Binding a DUF6188 family protein with a helical minibinder

A tryptophan on a strand near the end of the chain marks this site on a DUF6188 family protein from Rhodococcus fascians. Around it lie nonpolar strand residues and loops bearing acidic side chains, a tyrosine and a cysteine. All structures and effects described here come from computation, not from experiment.

Target sequence: MTGPLRALISRSVTAVDVGCTLVLRTSGGYEILVESTLSASGSETDELEGSRYEHASNPLNFVGRVIEQARVSDDGALRLMFNDGTTLVAPADPDYEAWTISGPGGAMVVSMPGGGLAIWD

Starting binder, 93 residues: DESEEQIKAMKRSVNKRFEEAAEKEEFKELVEEFKKALKKIEEAEDDEELEEVKEELEELADDDEFANYKDEVERFTKSMKKFIMFKIKWLNQ

Co-folded model of the target and the binder:
């Protein structure tokens, strides 16, 4: 997986919006939307679900972190690794879109129900 | 062909969200309003019609009538906006 995922590497997180979904905005005009269960930790996961995002007083303070790796595993999980050694993992969802990467020029990757990807480059 | 499969998958996802929400009586009116928008997405023949539906979804998301259902409204709106993007791609291929 290349286009929009490669473009995330070296981008810094400039804003985080926590609601019923998680939105990370980055330098260069990219947006990462997570709609499913996710985990975020430096070493261990602290799993967070939907509406929990709103009440997390919380470890989702990604602003200022730099994305060093952006990958999709064989099962469709989005995995971001940051310069401070922390990670974000967004698994695919069997029934719903799980995560979306959006960028300039209409660039987009959607995690389809079941874990396949739809790509606009 | 793959575009058609993606459109079918998005339609199933949106309808499943509607079905699950409508199990609660308090959400049935909300679901009915969003189903009208879904029909417009399915019937749209060009990008202009699809942009009009996108604007309609944004108006529904801001409607005070649904202020107590923000999570569901947000989920429907985001999913249906993605469906619109798939349909635009399909129409312009």
């Amino acid at each position: 997986m290349t286009g929009p995922l490669r473009a995330l590497i070296s981008r810094s997180v400039t804003a985080v919006d926590v609601g019923c979904t998680l939105v990370l905005r980055t330098s260069g005009g990219y947006e990462i939307l997570v709609e499913s269960t996710l985990s975020a930790s430096g070493s261990e996961t602290d799993e967070l679900e939907g509406s929990r995002y709103e009440h997390a007083s919380n470890p989702l303070n990604f602003v200022g972190r730099v994305i060093e790796q952006a990958r999709v595993s064989d099962d469709g999980a989005l995995r971001l690794m940051f310069n401070d050694g922390t990670t974000l993992v967004a698994p695919a969802d069997p029934d719903y879109e799980a995560w979306t990467i959006s960028g300039p020029g209409g660039a987009m990757v959607v995690s389809m129900p079941g874990g396949g990807l739809a790509i606009w480059d | 062909d793959e575009s058609e499969e993606q459109i079918k998958a998005m339609k199933r996802s949106v309808n499943k969200r509607f079905e699950e929400a409508a199990e609660k009586e308090e959400f049935k009116e909300l679901v009915e309003e969003f189903k009208k928008a879904l029909k417009k997405i399915e019937e749209a023949e060009d990008d202009e019609e699809l942009e009009e539906v996108k604007e309609e979804l944004e108006e529904l998301a801001d409607d005070d009538e649904f202020a107590n259902y923000k999570d569901e409204v947000e989920r429907f709106t985001k999913s249906m906006k993605k469906f619109i993007m798939f349909k635009i791609k399909w129409l312009n291929q």

Initially, binder helix 1 lies against the target's Asp95, Tyr96, Glu97 and Met112, while helix 4 runs from the target's Cys20 past Glu35 and Val110 to Trp120. Each round edits the baseline, the best binder so far, and is compared with it.

Round 1. Glutamate 74 to leucine with lysine 89 to serine is predicted to be deleterious. On helix 4, position 74 gives up packing on target Cys20 and a hydrogen bond to Thr21. The short serine loses lysine's hydrogen bond to the target's Ile119 backbone and only grazes Trp120.

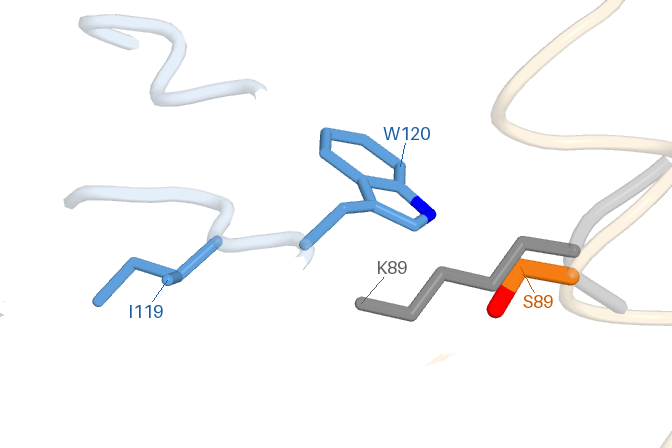
Lysine 89 to serine near Ile119 and Trp120, with the old side chain gray, the new one orange and target residues blue. In every panel, a dashed line is a polar contact in that particular model; the text follows the consensus of the predictions, so the two can differ.

Round 2. Serine 79 to threonine with lysine 82 to arginine, both on helix 4, underperforms in silico. Arginine keeps the salt bridge to target Glu35, adds one to Glu97 and reaches Thr100 and Met108. However, threonine lacks serine's hydrogen bond to target Glu97, and binder Arg17 loses its bridge to that residue.

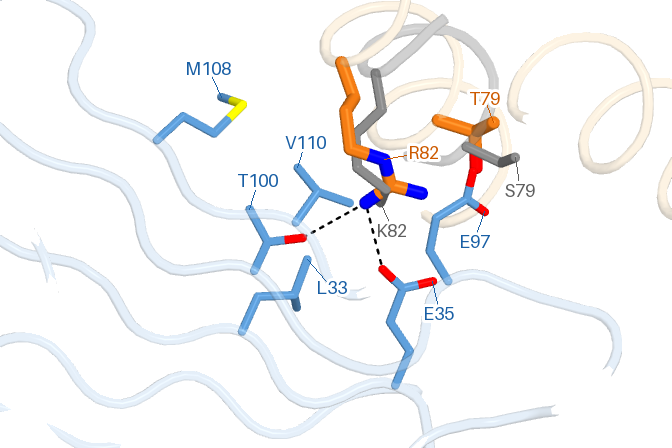
Lysine 82 to arginine and serine 79 to threonine, with target Glu35, Glu97, Thr100 and Met108.

Round 3. Serine 13 to lysine, aspartate 71 to valine and methionine 85 to isoleucine give a large predicted loss. Previously, the serine hydrogen-bonds to target Glu97, the aspartate rests on Cys20 and the methionine brushes Trp120. The variant has no reliably modelled placement, leaving the cause unclear.

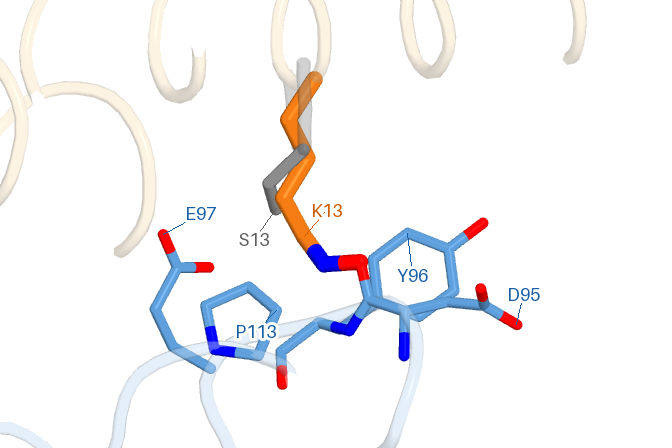
Serine 13 to lysine, with target Asp95, Tyr96, Glu97 and Pro113.

Round 4. Arginine 75 to leucine, methionine 80 to leucine and lysine 82 to arginine are predicted to be neutral together, and the baseline stays. Leu75 still packs on target Cys20, and position 80 remains out of contact. Arg82 again bridges target Glu35 and Glu97, while binder Arg17 and Ser79 lose their bonds to Glu97, suggesting that arginine mostly redistributes existing interactions.

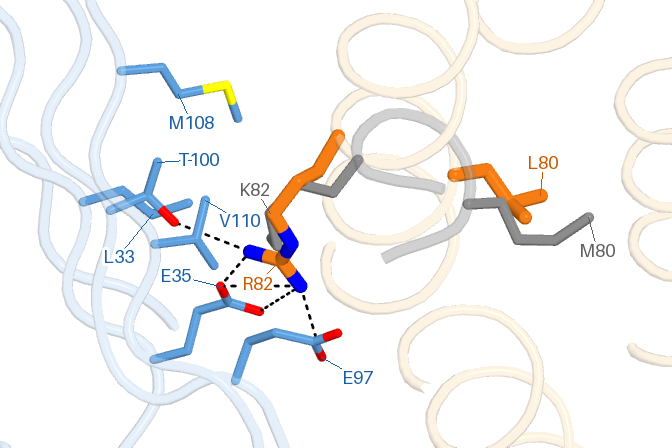
Lysine 82 to arginine and methionine 80 to leucine, with target Glu35, Glu97, Thr100 and Val110.

Round 5. Lysine 16 to valine, glutamate 20 to alanine and lysine 82 to glutamate are expected to reduce affinity sharply. No credible complex emerges. The edits remove side chains that bond to target Asp95, Tyr96 and Glu35, respectively, and a glutamate at 82 would plausibly be repelled by Glu35 and Glu97.

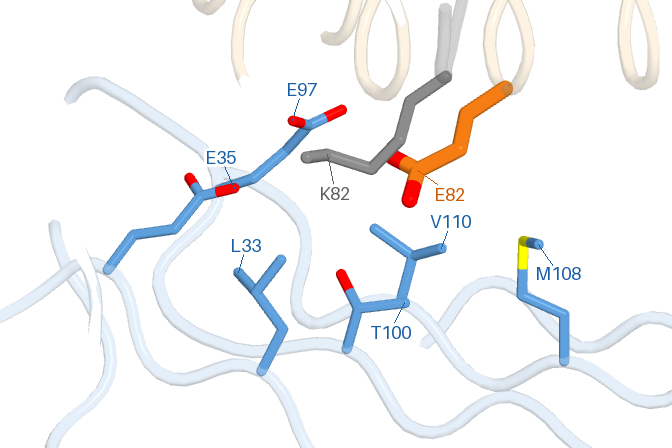
Lysine 82 to glutamate, with target Glu35, Glu97 and Val110.

Round 6. A predicted loss follows glutamate 74 to glycine with arginine 75 to glutamate. Both positions let go of target Cys20, and the hydrogen bond from 74 to Thr21 disappears. Glycine may also loosen helix 4, along which binder Lys78 loses its packing on target Leu33.

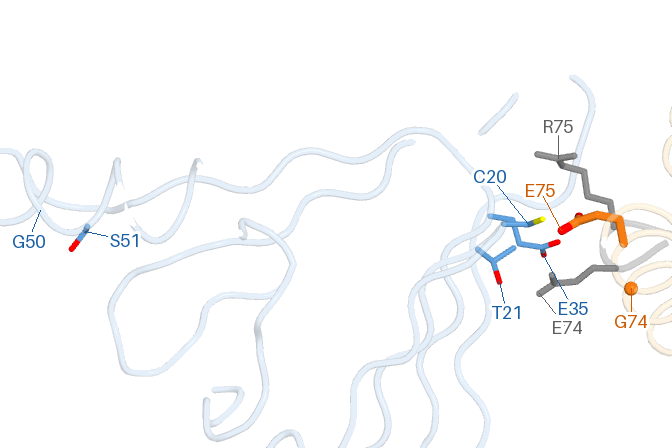
Glutamate 74 to glycine and arginine 75 to glutamate, with target Cys20, Thr21 and Ser51.

Round 7. Aspartate 1 to serine is predicted to be tolerated, without displacing the baseline. Neither side chain at this terminal loop position holds a contact with the target. Binder Lys78 slips off target Leu33 with little apparent effect.

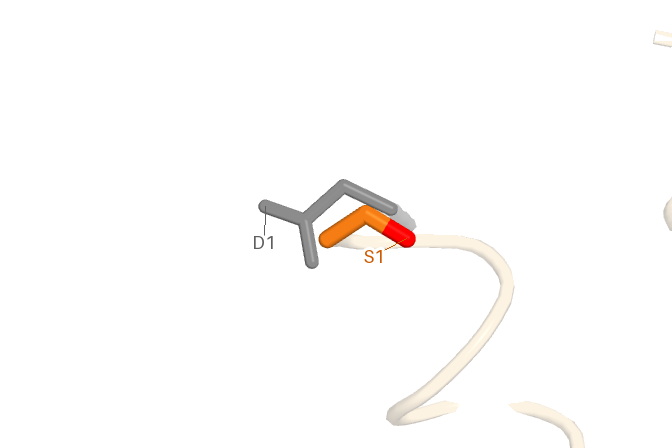
Aspartate 1 to serine, with no target residue near enough to draw.

Round 8. Serine 13 to asparagine, arginine 17 to leucine and glutamate 20 to tyrosine are predicted to be severely damaging. The original helix 1 residues supply a hydrogen bond and a salt bridge to target Glu97 and a hydrogen bond to Tyr96. The variant's position is uncertain, perhaps because this polar set is disrupted all at once.

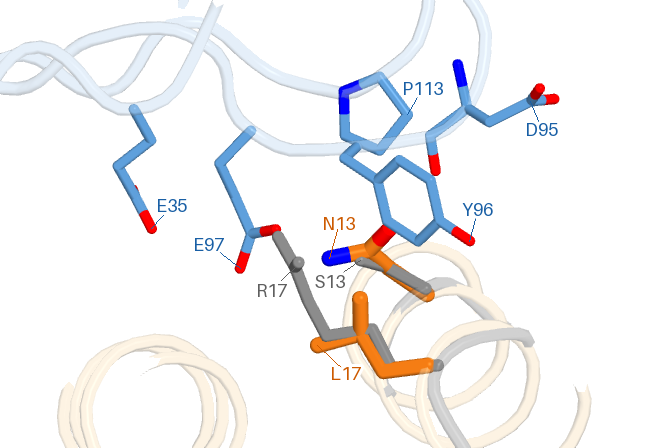
Serine 13 to asparagine and arginine 17 to leucine, laid onto the earlier design's pose beside target Asp95, Tyr96 and Glu97.

Round 9. Alanine 9 to phenylalanine with lysine 78 to arginine underperforms in silico. On helix 1, the ring packs against target Met112, which alanine only skims. On helix 4, arginine retains lysine's contacts with target Thr21 and Leu33. These contacts do not explain the decline.

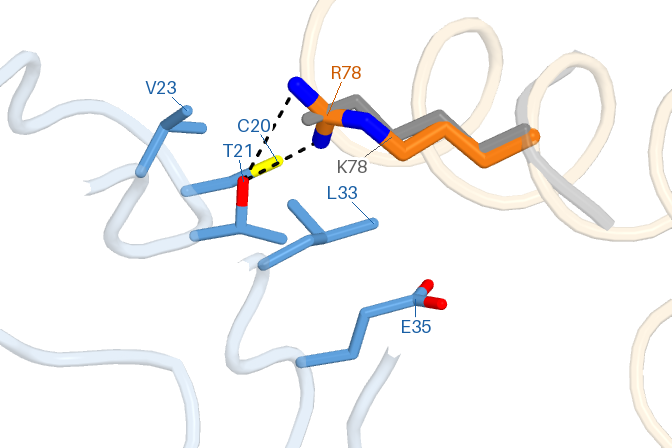
Lysine 78 to arginine, with target Thr21, Leu33 and Glu35.

Round 10. Aspartate 1 to serine, glutamate 74 to leucine and isoleucine 88 to lysine are predicted to be beneficial, and all three enter the baseline. Leu74 packs on target Cys20, although binder positions 74 and 78 both lose hydrogen bonds to Thr21. Positions 1 and 88 make no lasting target contact. The source of the gain is unclear, since Ser1 alone is neutral and Leu74 also appears in the losing round 1.

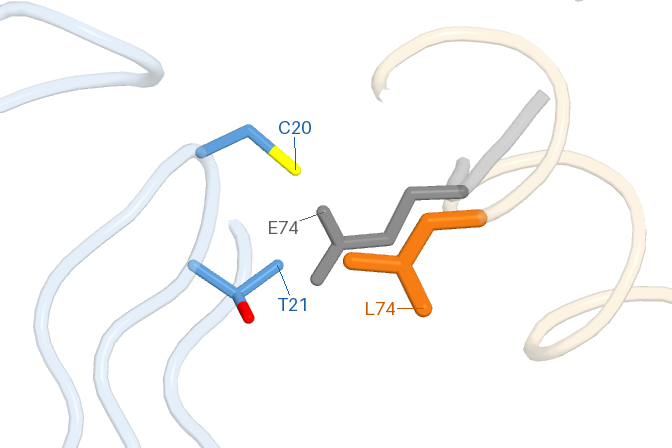
Glutamate 74 to leucine, with target Cys20 and Thr21.

Round 11. Lysine 82 to tyrosine with phenylalanine 86 to histidine is expected to reduce affinity. Tyrosine trades salt bridges to target Glu35 and Glu97 for a hydrogen bond to Thr100. Histidine, further along helix 4, keeps target Met112 and Trp120 but loses Val110 and Ala118. Its polar ring may suit this nonpolar patch poorly.

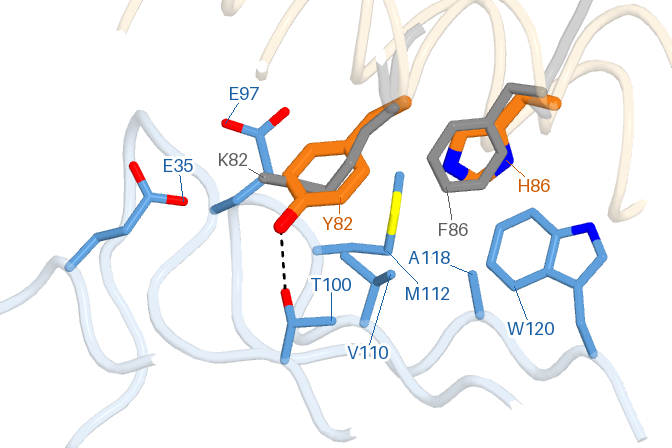
Lysine 82 to tyrosine and phenylalanine 86 to histidine, with target Glu97, Thr100, Val110, Met112 and Trp120.

Round 12. Lysine 89 to alanine is predicted to be deleterious. Lysine packs on target Trp120, whereas alanine hardly reaches it. Taken with the serine of round 1, this suggests that a long side chain is needed to lie against the indole ring.

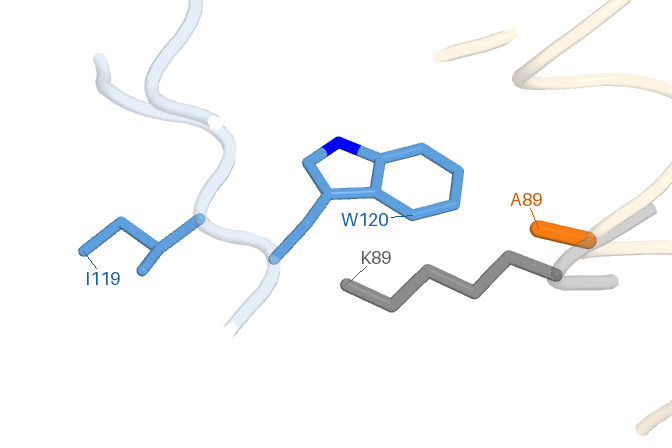
Lysine 89 to alanine, with target Ile119 and Trp120.

Round 13. Lysine 82 to glycine alone brings a large predicted loss. Salt bridges to target Glu35 and Glu97 vanish, as does packing on Val110, and binder Arg17 shifts from Glu97 to Glu35. Glycine probably leaves a gap in the middle of the interface and may weaken the helix.

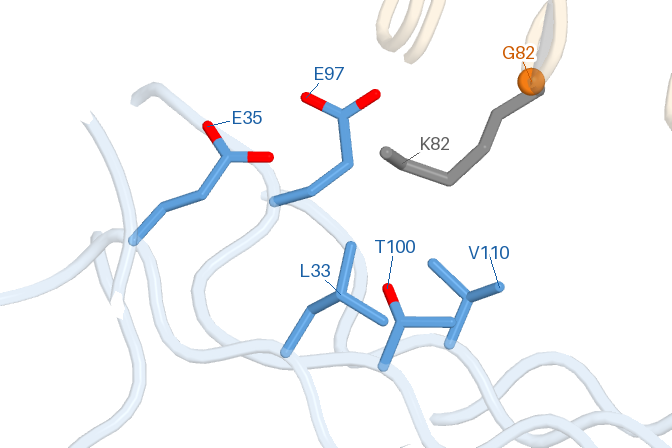
Lysine 82 to glycine, with target Glu35, Glu97 and Val110.

Round 14. Arginine 17 to tyrosine, arginine 75 to isoleucine and methionine 85 to leucine underperform badly in silico, yielding no trustworthy pose. In the baseline, these positions engage target Tyr96 and Glu97, Cys20, and Met108 and Trp120, respectively. Replacing Arg17 is shared with round 8, but neither round isolates it.

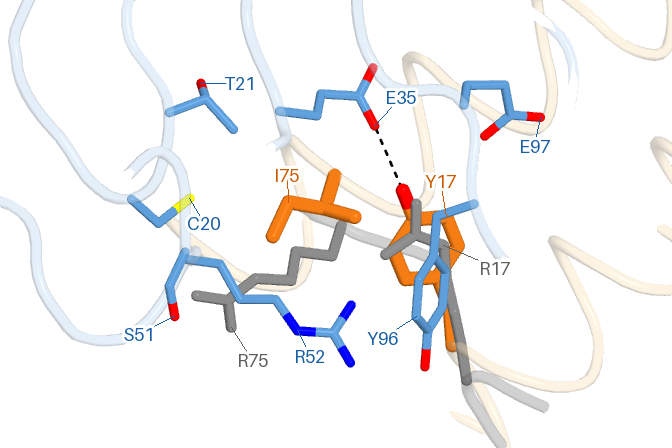
Arginine 17 to tyrosine and arginine 75 to isoleucine, with target Cys20, Tyr96 and Glu97.

Round 15. Glutamine 6 to asparagine with arginine 75 to glutamate is predicted to be strongly damaging. The shorter amide on helix 1 scarcely reaches target Met112. Glu75 exchanges packing on target Cys20 for a salt bridge to Arg52, while helix 4 loses contacts with Leu33, Glu97 and Val110. The new bridge may draw the helix out of place.

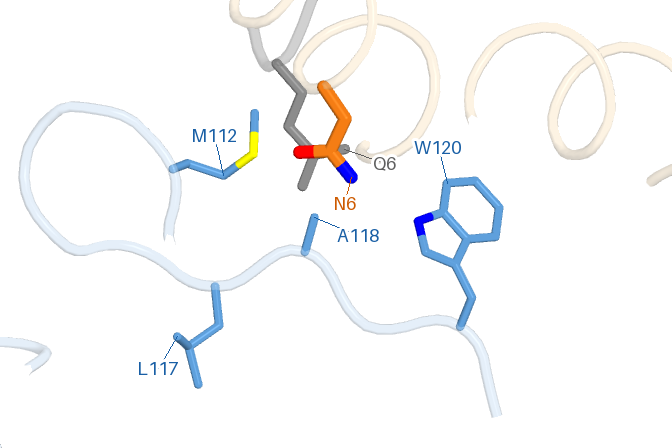
Glutamine 6 to asparagine, with target Met112, Leu117 and Ala118.

Round 16. Methionine 10 to leucine, glutamate 20 to arginine and methionine 85 to arginine produce a predicted loss. Leu10 keeps target Met112 and adds Glu97. Arg20 swaps the hydrogen bond to target Tyr96 for a salt bridge to Glu49, and Arg85 leaves Trp120 while bonding to the Gly106 backbone. The new polar contacts seem not to repay those lost with the two aromatic residues.

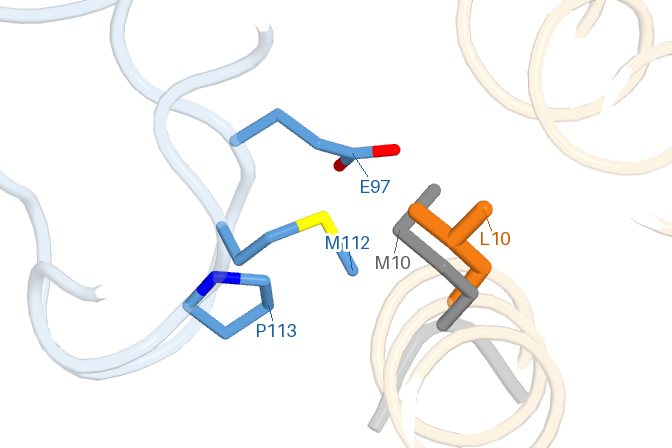
Methionine 10 to leucine, with target Glu97, Met112 and Pro113.

Round 17. Tyrosine 69 to leucine is predicted to be advantageous and joins the baseline. This loop position has no steady target contact before or after, so the effect is presumably indirect. Binder Lys78 gains a salt bridge to target Glu31, though close to the like-charged Arg25, and Lys82 bonds to target Thr100. Binder Ser13 and Arg17 lose their bonds to target Glu97.

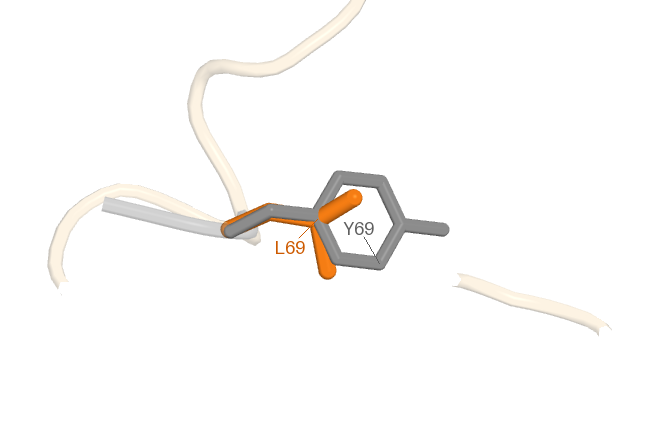
Tyrosine 69 to leucine, with the old binder laid onto the new pose and no target residue near enough to draw.

Round 18. Lysine 82 to leucine with phenylalanine 86 to valine is expected to enhance affinity, and both edits are kept. Leucine forgoes the salt bridges but packs on target Glu97, Val110 and now Trp120. The smaller valine retains target Met112 and Trp120. On helix 1, Gln6 and Ser13 gain hydrogen bonds to the backbones of target Leu117 and Asp95, and Met10 reaches Pro113. The compact nonpolar pair may seat the helices better, though neither edit is tested alone.

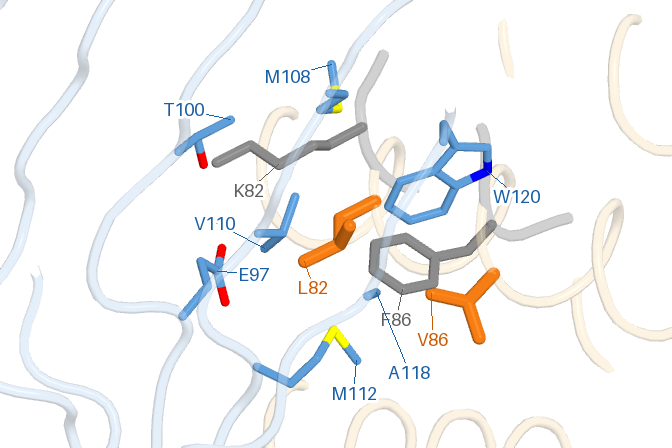
Lysine 82 to leucine and phenylalanine 86 to valine, with target Glu97, Val110, Met112 and Trp120.

The best design overall combines the edits of rounds 10, 17 and 18. It far outperforms the starting binder in silico, and its interface is modelled with confidence.

Final binder: SESEEQIKAMKRSVNKRFEEAAEKEEFKELVEEFKKALKKIEEAEDDEELEEVKEELEELADDDEFANLKDEVLRFTKSMKLFIMVKKKWLNQ

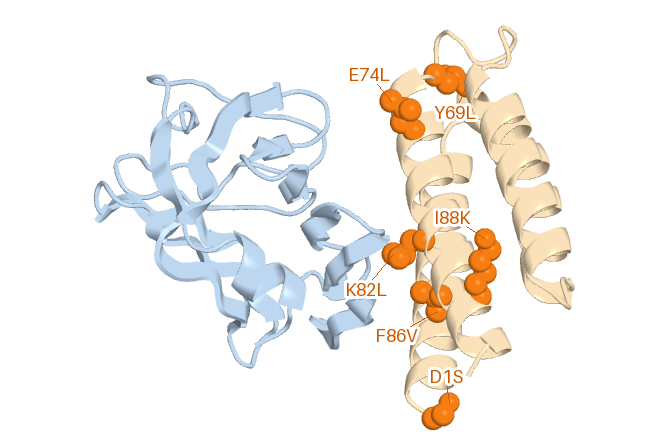
The whole final complex, with the target pale blue, the binder pale orange and side chains that differ from the start as orange spheres.

The predictions favor nonpolar cover for the target's Met108, Val110, Met112 and Trp120, supplied by binder Leu82, Met85, Val86 and Met10. Position 82 appears to need a substantial side chain, but not a charge when paired with Val86. Position 89 favors a long one, such as lysine, that lies along target Trp120 and reaches the Ile119 backbone.

Around this patch, the favored design stays polar. Binder Lys16 and Arg17 pair with target Asp95 and Glu97, while Gln6, Ser13, Glu20 and Ser79 donate or accept hydrogen bonds. Binder Asp71 and Lys78 rest on target Cys20 and Leu33. Away from the interface, leucine is preferred to tyrosine at binder position 69.

The predictions disfavor glycine at 82 and short side chains at 89. On the weaker evidence of combined edits, they also argue against glutamate at 75 or 82, polar rings at 82 and 86, and replacing several of helix 1's polar contacts at once.